Target, the ribosomal processing cysteine protease Prp from Bacillota: MTRCEFFTEGERITGFSVSGHSDYDEPGKDIVCAAVSAVVTMAEATINDVCGAKAKVRVKDGENNRITLTLPASCDEEDTVQAVLAGMLVTLCSLRDDYPDNIEVLEV

Starting antibody Fv: VH: QVQLVESGGGVVQPGGSLRLSCAASGFKAYDYVMHWVRQVPGKGLEWVAIIKLLFNKEYYADSVQGRFTISRDNSKKTLFLRMNSLRAEDTAVYYCAKQNVFYPALDYWGQGTLVTVSS VL: DIQMTQSPSTLSASVGDRVTITCRASQGISSYLAWYQQKPGKAPKLLIYKASNLESGVPSRFSGSGSGTEFTLTITSLQPEDFATYYCQQDYRLTTFGQGTKVEIK

Predicted complex (target, then binder):
Amino acid sequence: MTRCEFFTEGERITGFSVSGHSDYDEPGKDIVCAAVSAVVTMAEATINDVCGAKAKVRVKDGENNRITLTLPASCDEEDTVQAVLAGMLVTLCSLRDDYPDNIEVLEV
Amino acid sequence: QVQLVESGGGVVQPGGSLRLSCAASGFKAYDYVMHWVRQVPGKGLEWVAIIKLLFNKEYYADSVQGRFTISRDNSKKTLFLRMNSLRAEDTAVYYCAKQNVFYPALDYWGQGTLVTVSS
Amino acid sequence: DIQMTQSPSTLSASVGDRVTITCRASQGISSYLAWYQQKPGKAPKLLIYKASNLESGVPSRFSGSGSGTEFTLTITSLQPEDFATYYCQQDYRLTTFGQGTKVEIK
Repeated sequence: MTRCEFFTEGERITGFSVSGHSDYDEPGKDIVCAAVSAVVTMAEATINDVCGAKAKVRVKDGENNRITLTLPASCDEEDTVQAVLAGMLVTLCSLRDDYPDNIEVLEV
Repeated sequence: QVQLVESGGGVVQPGGSLRLSCAASGFKAYDYVMHWVRQVPGKGLEWVAIIKLLFNKEYYADSVQGRFTISRDNSKKTLFLRMNSLRAEDTAVYYCAKQNVFYPALDYWGQGTLVTVSS
Repeated sequence: DIQMTQSPSTLSASVGDRVTITCRASQGISSYLAWYQQKPGKAPKLLIYKASNLESGVPSRFSGSGSGTEFTLTITSLQPEDFATYYCQQDYRLTTFGQGTKVEIK
């Protein structure tokens, strides 16, 4: 089960944490893992490398992997960063609707 | 505040057409899934159609497939239901509703608009 | 299609009673179940999402439980405003509503 947590303060998305791994080859698992990885990579690359928002990224490797991105209280390109995070959220929720046994999306 | 207001209901003859509108306001940038749900007076709720923002995926109940079309005007945040080849069994109150982004339940509903199909 | 069956269809109760409504899915739906309350002439109102989570502003006398195929809505002390029709809805694959349970004054 891939777990996607979004951090919010009012209307602002302040970050996300994506975790979860299964050693089992369930139907749809490979598709979900690949799609989530692509979305997370695009979001981090856009937020930090393109927009220069200087979000803090923590990575925990291994069987219980987790990637956490946290925005500073304010950042450059705020509107673009929020649009990327909103697009990420919508994409992951659409994926959850298609694969409800493999991914969950939560507000924290 | 999220608000949903349906309009366009009325009386129409069998075989006729009607277009319902749902004006939406107060949506967040990531509110993307909208539903039409109908209720025959005195009866239960029946799902009719769903539209998602991404790729404009549309889903229909078997009872309306091929006759009804859900659509969205992104510039006005208006949801539509075009109903063709109407039948007496399509007589119902039609609600528009918003799916919550984090949990797939319908957290906001409009007041409903009545469609009556009769000779 | 996933069929949703509620029981009972009608329930007579008095103010203060504990009321239990059940909803059964024709196949496993995990916890993708919602409960709605509807009063005559009004739109449905969301009470419970993901089987057991109380929607904001809903009184704590409402609770939901279950997973898989069997789900329960409980009202621990029925109030006059709780006389209404209750619907379950699966949102695991597309969506399906139960047929409704009318809670009436005894």

Numbering is sequential along each chain. The site combines a helical surface on Prp (L89, V90, C93, R96, D97) with nearby strands and loops. Heavy-chain V101 and F102, in CDR-H3, cover nonpolar side chains there, heavy-chain K52 forms a salt bridge with target D97, and light-chain Y32 and Y92 meet the loop around target P100.

All structures, and every gain, loss or lack of change described here, are computed rather than measured. Each variant is built on the incumbent, the best design so far, and compared with it.

## Variant 1

What does heavy-chain V101I do in CDR-H3?

Prediction: It is tolerated, and the starting design remains the incumbent. Isoleucine keeps valine's contacts with target L89 and C93 and its backbone hydrogen bond to R96, and also reaches V90. Neighbouring heavy-chain residues both gain and lose contacts, so the changes may cancel.

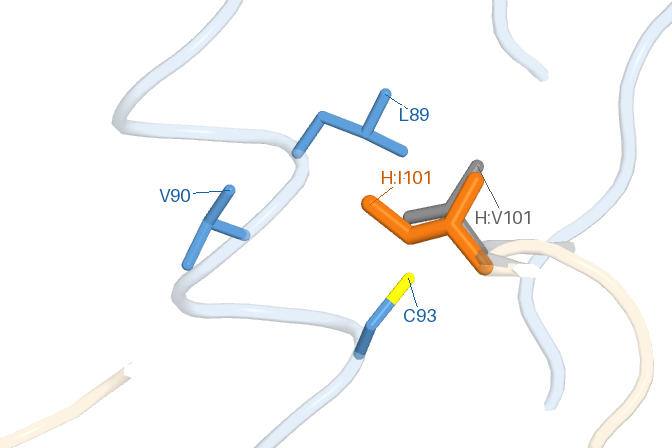
Heavy-chain V101I, with the old side chain gray, the new one orange, and target L89, V90 and C93 blue. The close-ups each come from a single predicted structure, whose polar contacts are dashed; the text counts only contacts that most of the models share.

## Variant 2

What happens with heavy-chain F102W in CDR-H3 and light-chain Y92W in CDR-L3?

Prediction: The modelled interface deteriorates sharply, and neither mutation is kept. Heavy-chain W102 still touches target F6, L89, L106 and E107 but trades V105 for T8. Light-chain W92 loses tyrosine's hydrogen bond to target D101. Heavy-chain Y30 also leaves target I13, and light-chain Y32 leaves target P100. The larger rings may disturb the fit, though neither can be blamed individually.

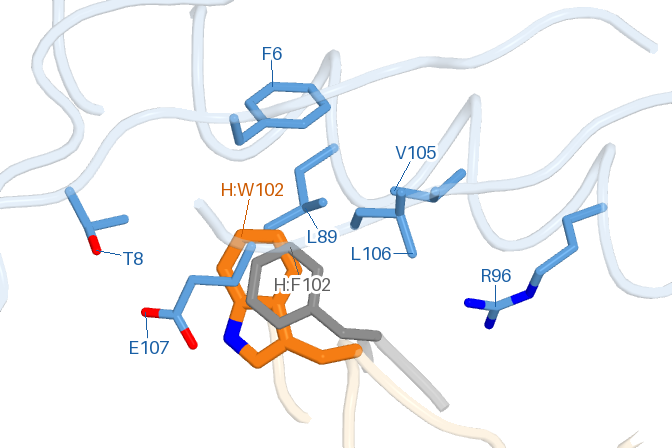
Heavy-chain F102W among target F6, T8, L89, V105, L106 and E107.

## Variant 3

How does heavy-chain P104T, in CDR-H3, fare?

Prediction: It is expected to strengthen binding and joins the incumbent. Threonine, like proline, only grazes target R96, while heavy-chain L53 replaces heavy-chain Y32 against target V90. These contacts do not clearly explain the gain; removing proline's backbone constraint may let the loop settle better.

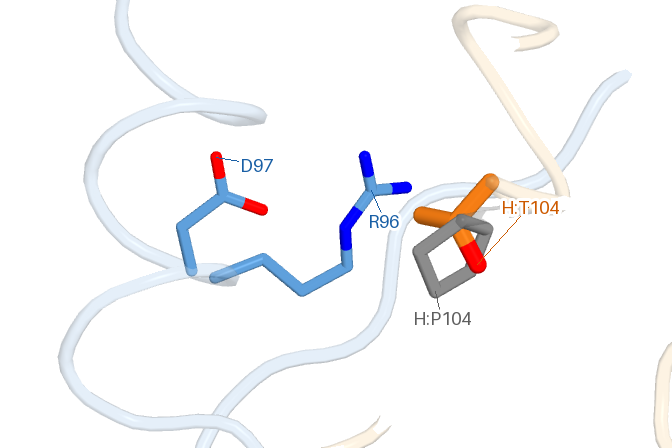
Heavy-chain P104T near target R96 and D97.

## Variant 4

Does reversing a CDR-H2 charge with heavy-chain E58K matter?

Prediction: The modelled interface is about as good as before, so the incumbent stands. Neither side chain engages Prp consistently, which probably explains the indifference to charge.

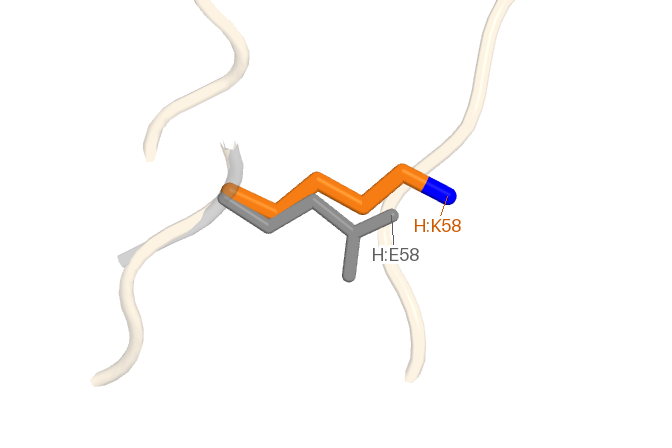
Heavy-chain E58K, with no target residue near enough to draw.

## Variant 5

What follows from pairing heavy-chain F55R in CDR-H2 with heavy-chain V101I?

Prediction: The variant is more likely to bind, by the model, and both mutations carry forward. Position 55 makes no lasting contact before or after, and I101 holds target L89, C93 and R96 as valine does, so the contacts leave the gain unexplained. Arginine may suit an exposed position better than phenylalanine. However, the neutral result for V101I alone predates P104T, so the credit stays with the pair.

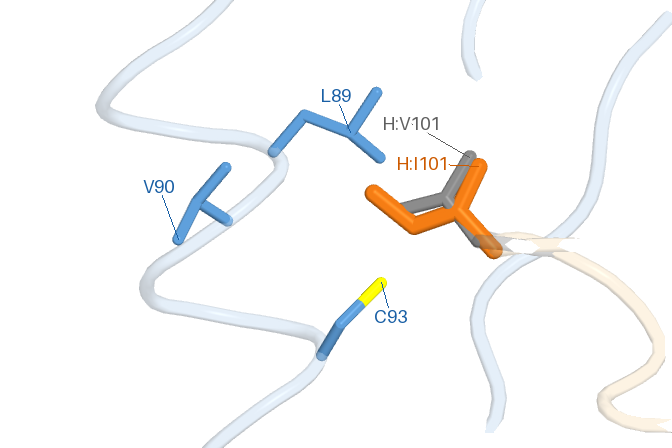
Heavy-chain V101I beside target L89, V90 and C93.

## Variant 6

What is the effect of heavy-chain Y30E in CDR-H1 with heavy-chain L54Y in CDR-H2?

Prediction: The pair is predicted to be severely damaging and is dropped. In the incumbent, Y30 lies against target I13, A86 and L89; glutamate gives up this nonpolar patch, a poor environment for a charge. L54 rests against target S94, which tyrosine merely brushes. The lost aromatic packing is a plausible cause, though the mutations are not tested separately.

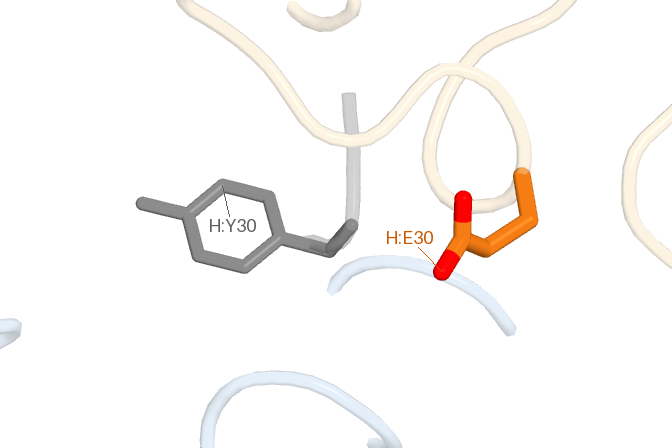
Heavy-chain Y30E, with the old binder laid onto the new pose and no target residue close enough to draw.

## Variant 7

What does light-chain S31N change in CDR-L1?

Prediction: Modelled binding is essentially unchanged, and serine stays. Neither small polar side chain keeps in touch with Prp, so there seems little to gain or lose.

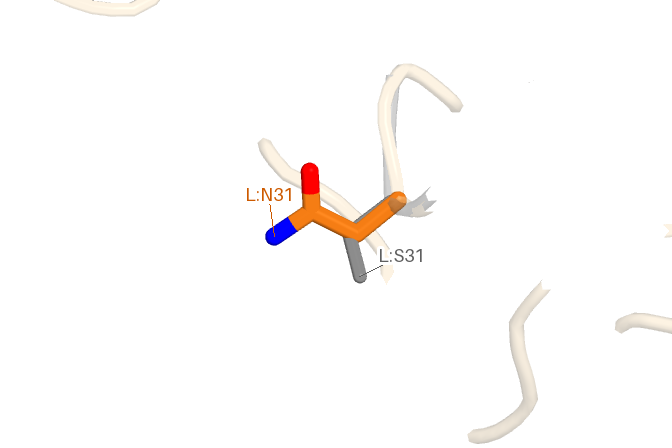
Light-chain S31N, with no target residue within drawing range.

## Variant 8

How does shortening a CDR-H2 side chain with heavy-chain L53V play out?

Prediction: It is tolerated but does not displace the incumbent. Valine still reaches target V90, suggesting that leucine's length is unnecessary. A salt bridge appears between heavy-chain K28 and target E11 without evident net benefit.

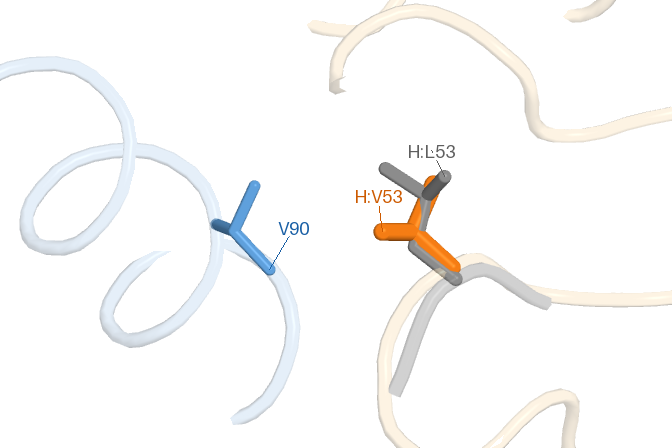
Heavy-chain L53V next to target V90.

## Variant 9

What do heavy-chain K52R in CDR-H2 and heavy-chain F102N do together?

Prediction: They are expected to weaken binding greatly, and the incumbent stays. Arginine preserves the salt bridge to target D97 and adds packing there. Asparagine keeps target L106 and E107 and hydrogen-bonds to the E107 backbone, but loses F6, L89, V105 and the backbone bond to R96. A small polar group probably cannot replace the ring on this hydrophobic surface.

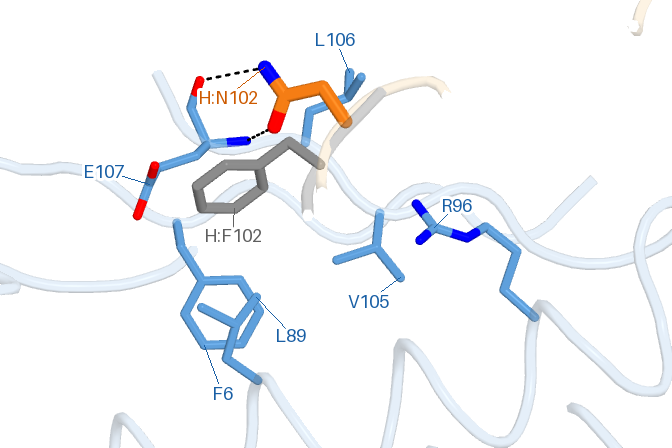
Heavy-chain F102N with target F6, L89, R96, V105, L106 and E107.

## Variant 10

What comes of placing an acid in CDR-H2 with heavy-chain L54E?

Prediction: The variant is about as likely to bind, by the model, and leucine is retained. Packing against target S94 gives way to a hydrogen bond with it, apparently an even exchange.

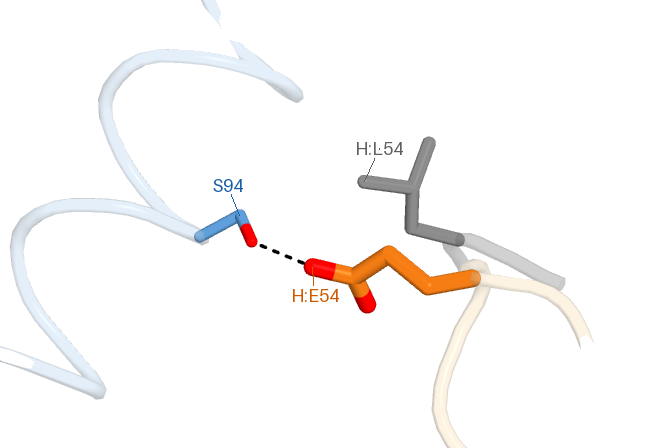
Heavy-chain L54E beside target S94.

## Variant 11

How does heavy-chain K52H combine with heavy-chain F102N?

Prediction: The variant is far less likely to bind, by the model, and is discarded. Histidine, shorter and usually neutral, touches target D97 without a salt bridge. N102 again loses target F6, L89, V105 and R96, while heavy-chain Y32 replaces L53 against target V90. Both F102N variants fare badly, with or without the salt bridge, which implicates that mutation without isolating it.

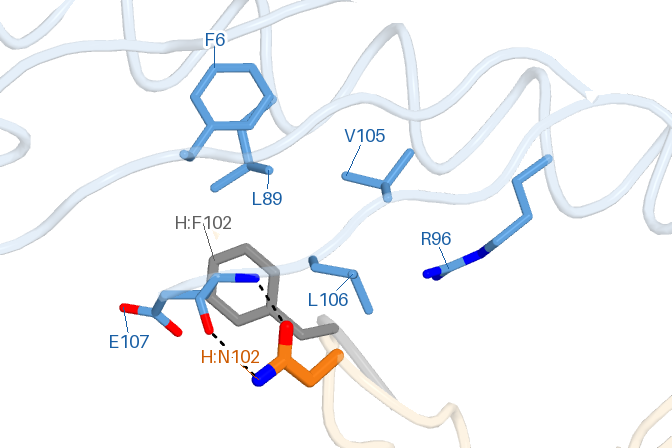
Heavy-chain F102N amid target F6, L89, R96, V105, L106 and E107.

## Variant 12

What happens when heavy-chain I101F adds a ring to CDR-H3?

Prediction: The modelled interface deteriorates, so isoleucine stays. Phenylalanine retains target L89, C93 and the backbone bond to R96 and adds V90, but heavy-chain Y30 loses target A86. Since valine and isoleucine both fit, the ring's bulk or shape may unsettle its neighbours.

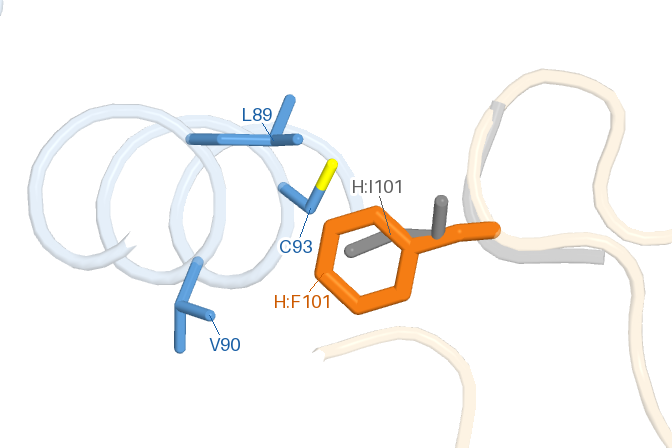
Heavy-chain I101F against target L89, V90 and C93.

## Variant 13

What results from heavy-chain T104S in CDR-H3 with light-chain Y32L in CDR-L1?

Prediction: The pair is expected to weaken binding and is not kept. Serine hydrogen-bonds to target R96, which threonine only skims, but leucine hardly reaches target P100. Aromatic rings sit well against proline, so that loss may outweigh the new bond, although either mutation could contribute.

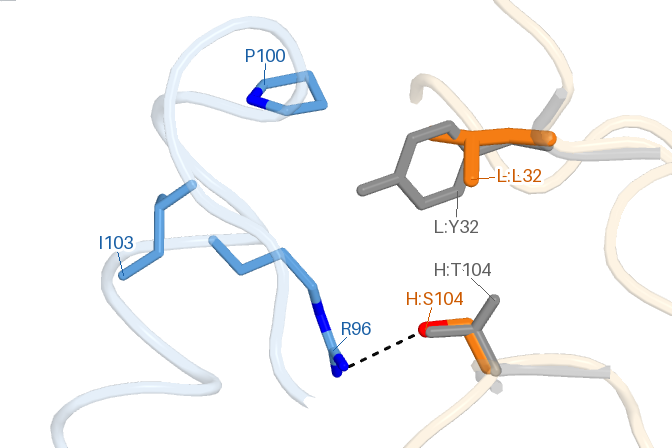
Light-chain Y32L and heavy-chain T104S with target R96, P100 and I103.

## Variant 14

How do light-chain S30A in CDR-L1 and light-chain K50R in CDR-L2 fare?

Prediction: Together they are tolerated, leaving the incumbent in place. Position 30 grazes target D101 either way. K50 now only brushes target V105 and L106, while arginine sits near the similarly charged target R96. Any repulsion appears small or offset.

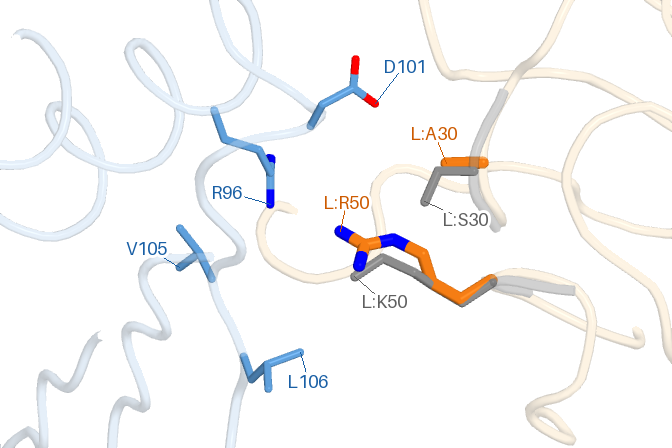
Light-chain K50R and S30A near target R96, D101, V105 and L106.

## Variant 15

What do heavy-chain L53Q in CDR-H2 and heavy-chain Y103T in CDR-H3 do?

Prediction: The modelled interface improves, and both mutations enter the incumbent. Glutamine lies against target V90 as leucine does, and position 103 makes no persistent contact in either form. The contacts do not explain the gain or show which mutation supplies it.

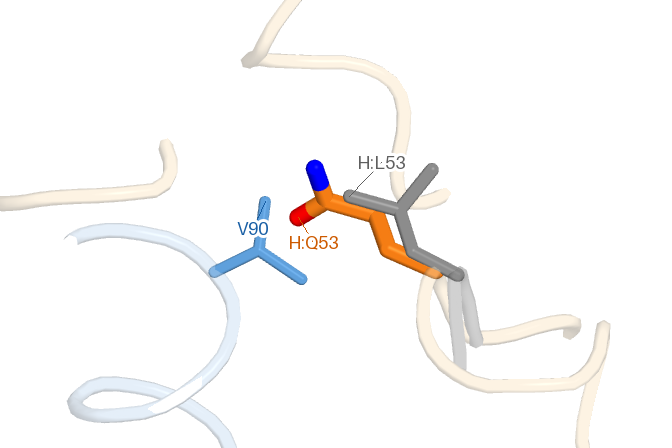
Heavy-chain L53Q beside target V90.

## The final design

The best design overall is variant 15: VH: QVQLVESGGGVVQPGGSLRLSCAASGFKAYDYVMHWVRQVPGKGLEWVAIIKQLRNKEYYADSVQGRFTISRDNSKKTLFLRMNSLRAEDTAVYYCAKQNIFTTALDYWGQGTLVTVSS VL: DIQMTQSPSTLSASVGDRVTITCRASQGISSYLAWYQQKPGKAPKLLIYKASNLESGVPSRFSGSGSGTEFTLTITSLQPEDFATYYCQQDYRLTTFGQGTKVEIK

It carries heavy-chain L53Q, F55R, V101I, Y103T and P104T, and is far more likely to bind than the starting design, by the model.

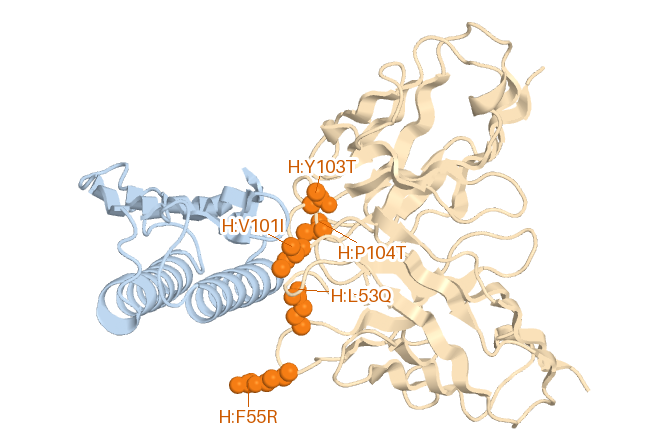
The final complex, with Prp pale blue, the binder pale orange, and side chains that differ from the start as orange spheres.

The predictions favor preserving the hydrophobic core: heavy-chain F102 against target F6, L89 and V105, a branched aliphatic residue at heavy-chain 101 against target L89 and C93, and heavy-chain Y30 over target I13, A86 and L89. Around it, they favor a positive charge at heavy-chain 52 for target D97, and light-chain tyrosines 32 and 92 at the target's P100–D101 loop. Much of this evidence comes from paired mutations.

Heavy-chain 53, 54 and 58 and light-chain 31 accept the substitutions tried there singly, and the predicted gains all include more polar residues at the margins of the interface. The changes to avoid, by these predictions, are a ring at heavy-chain 101 and combinations that enlarge or remove the aromatic side chains already seated on Prp.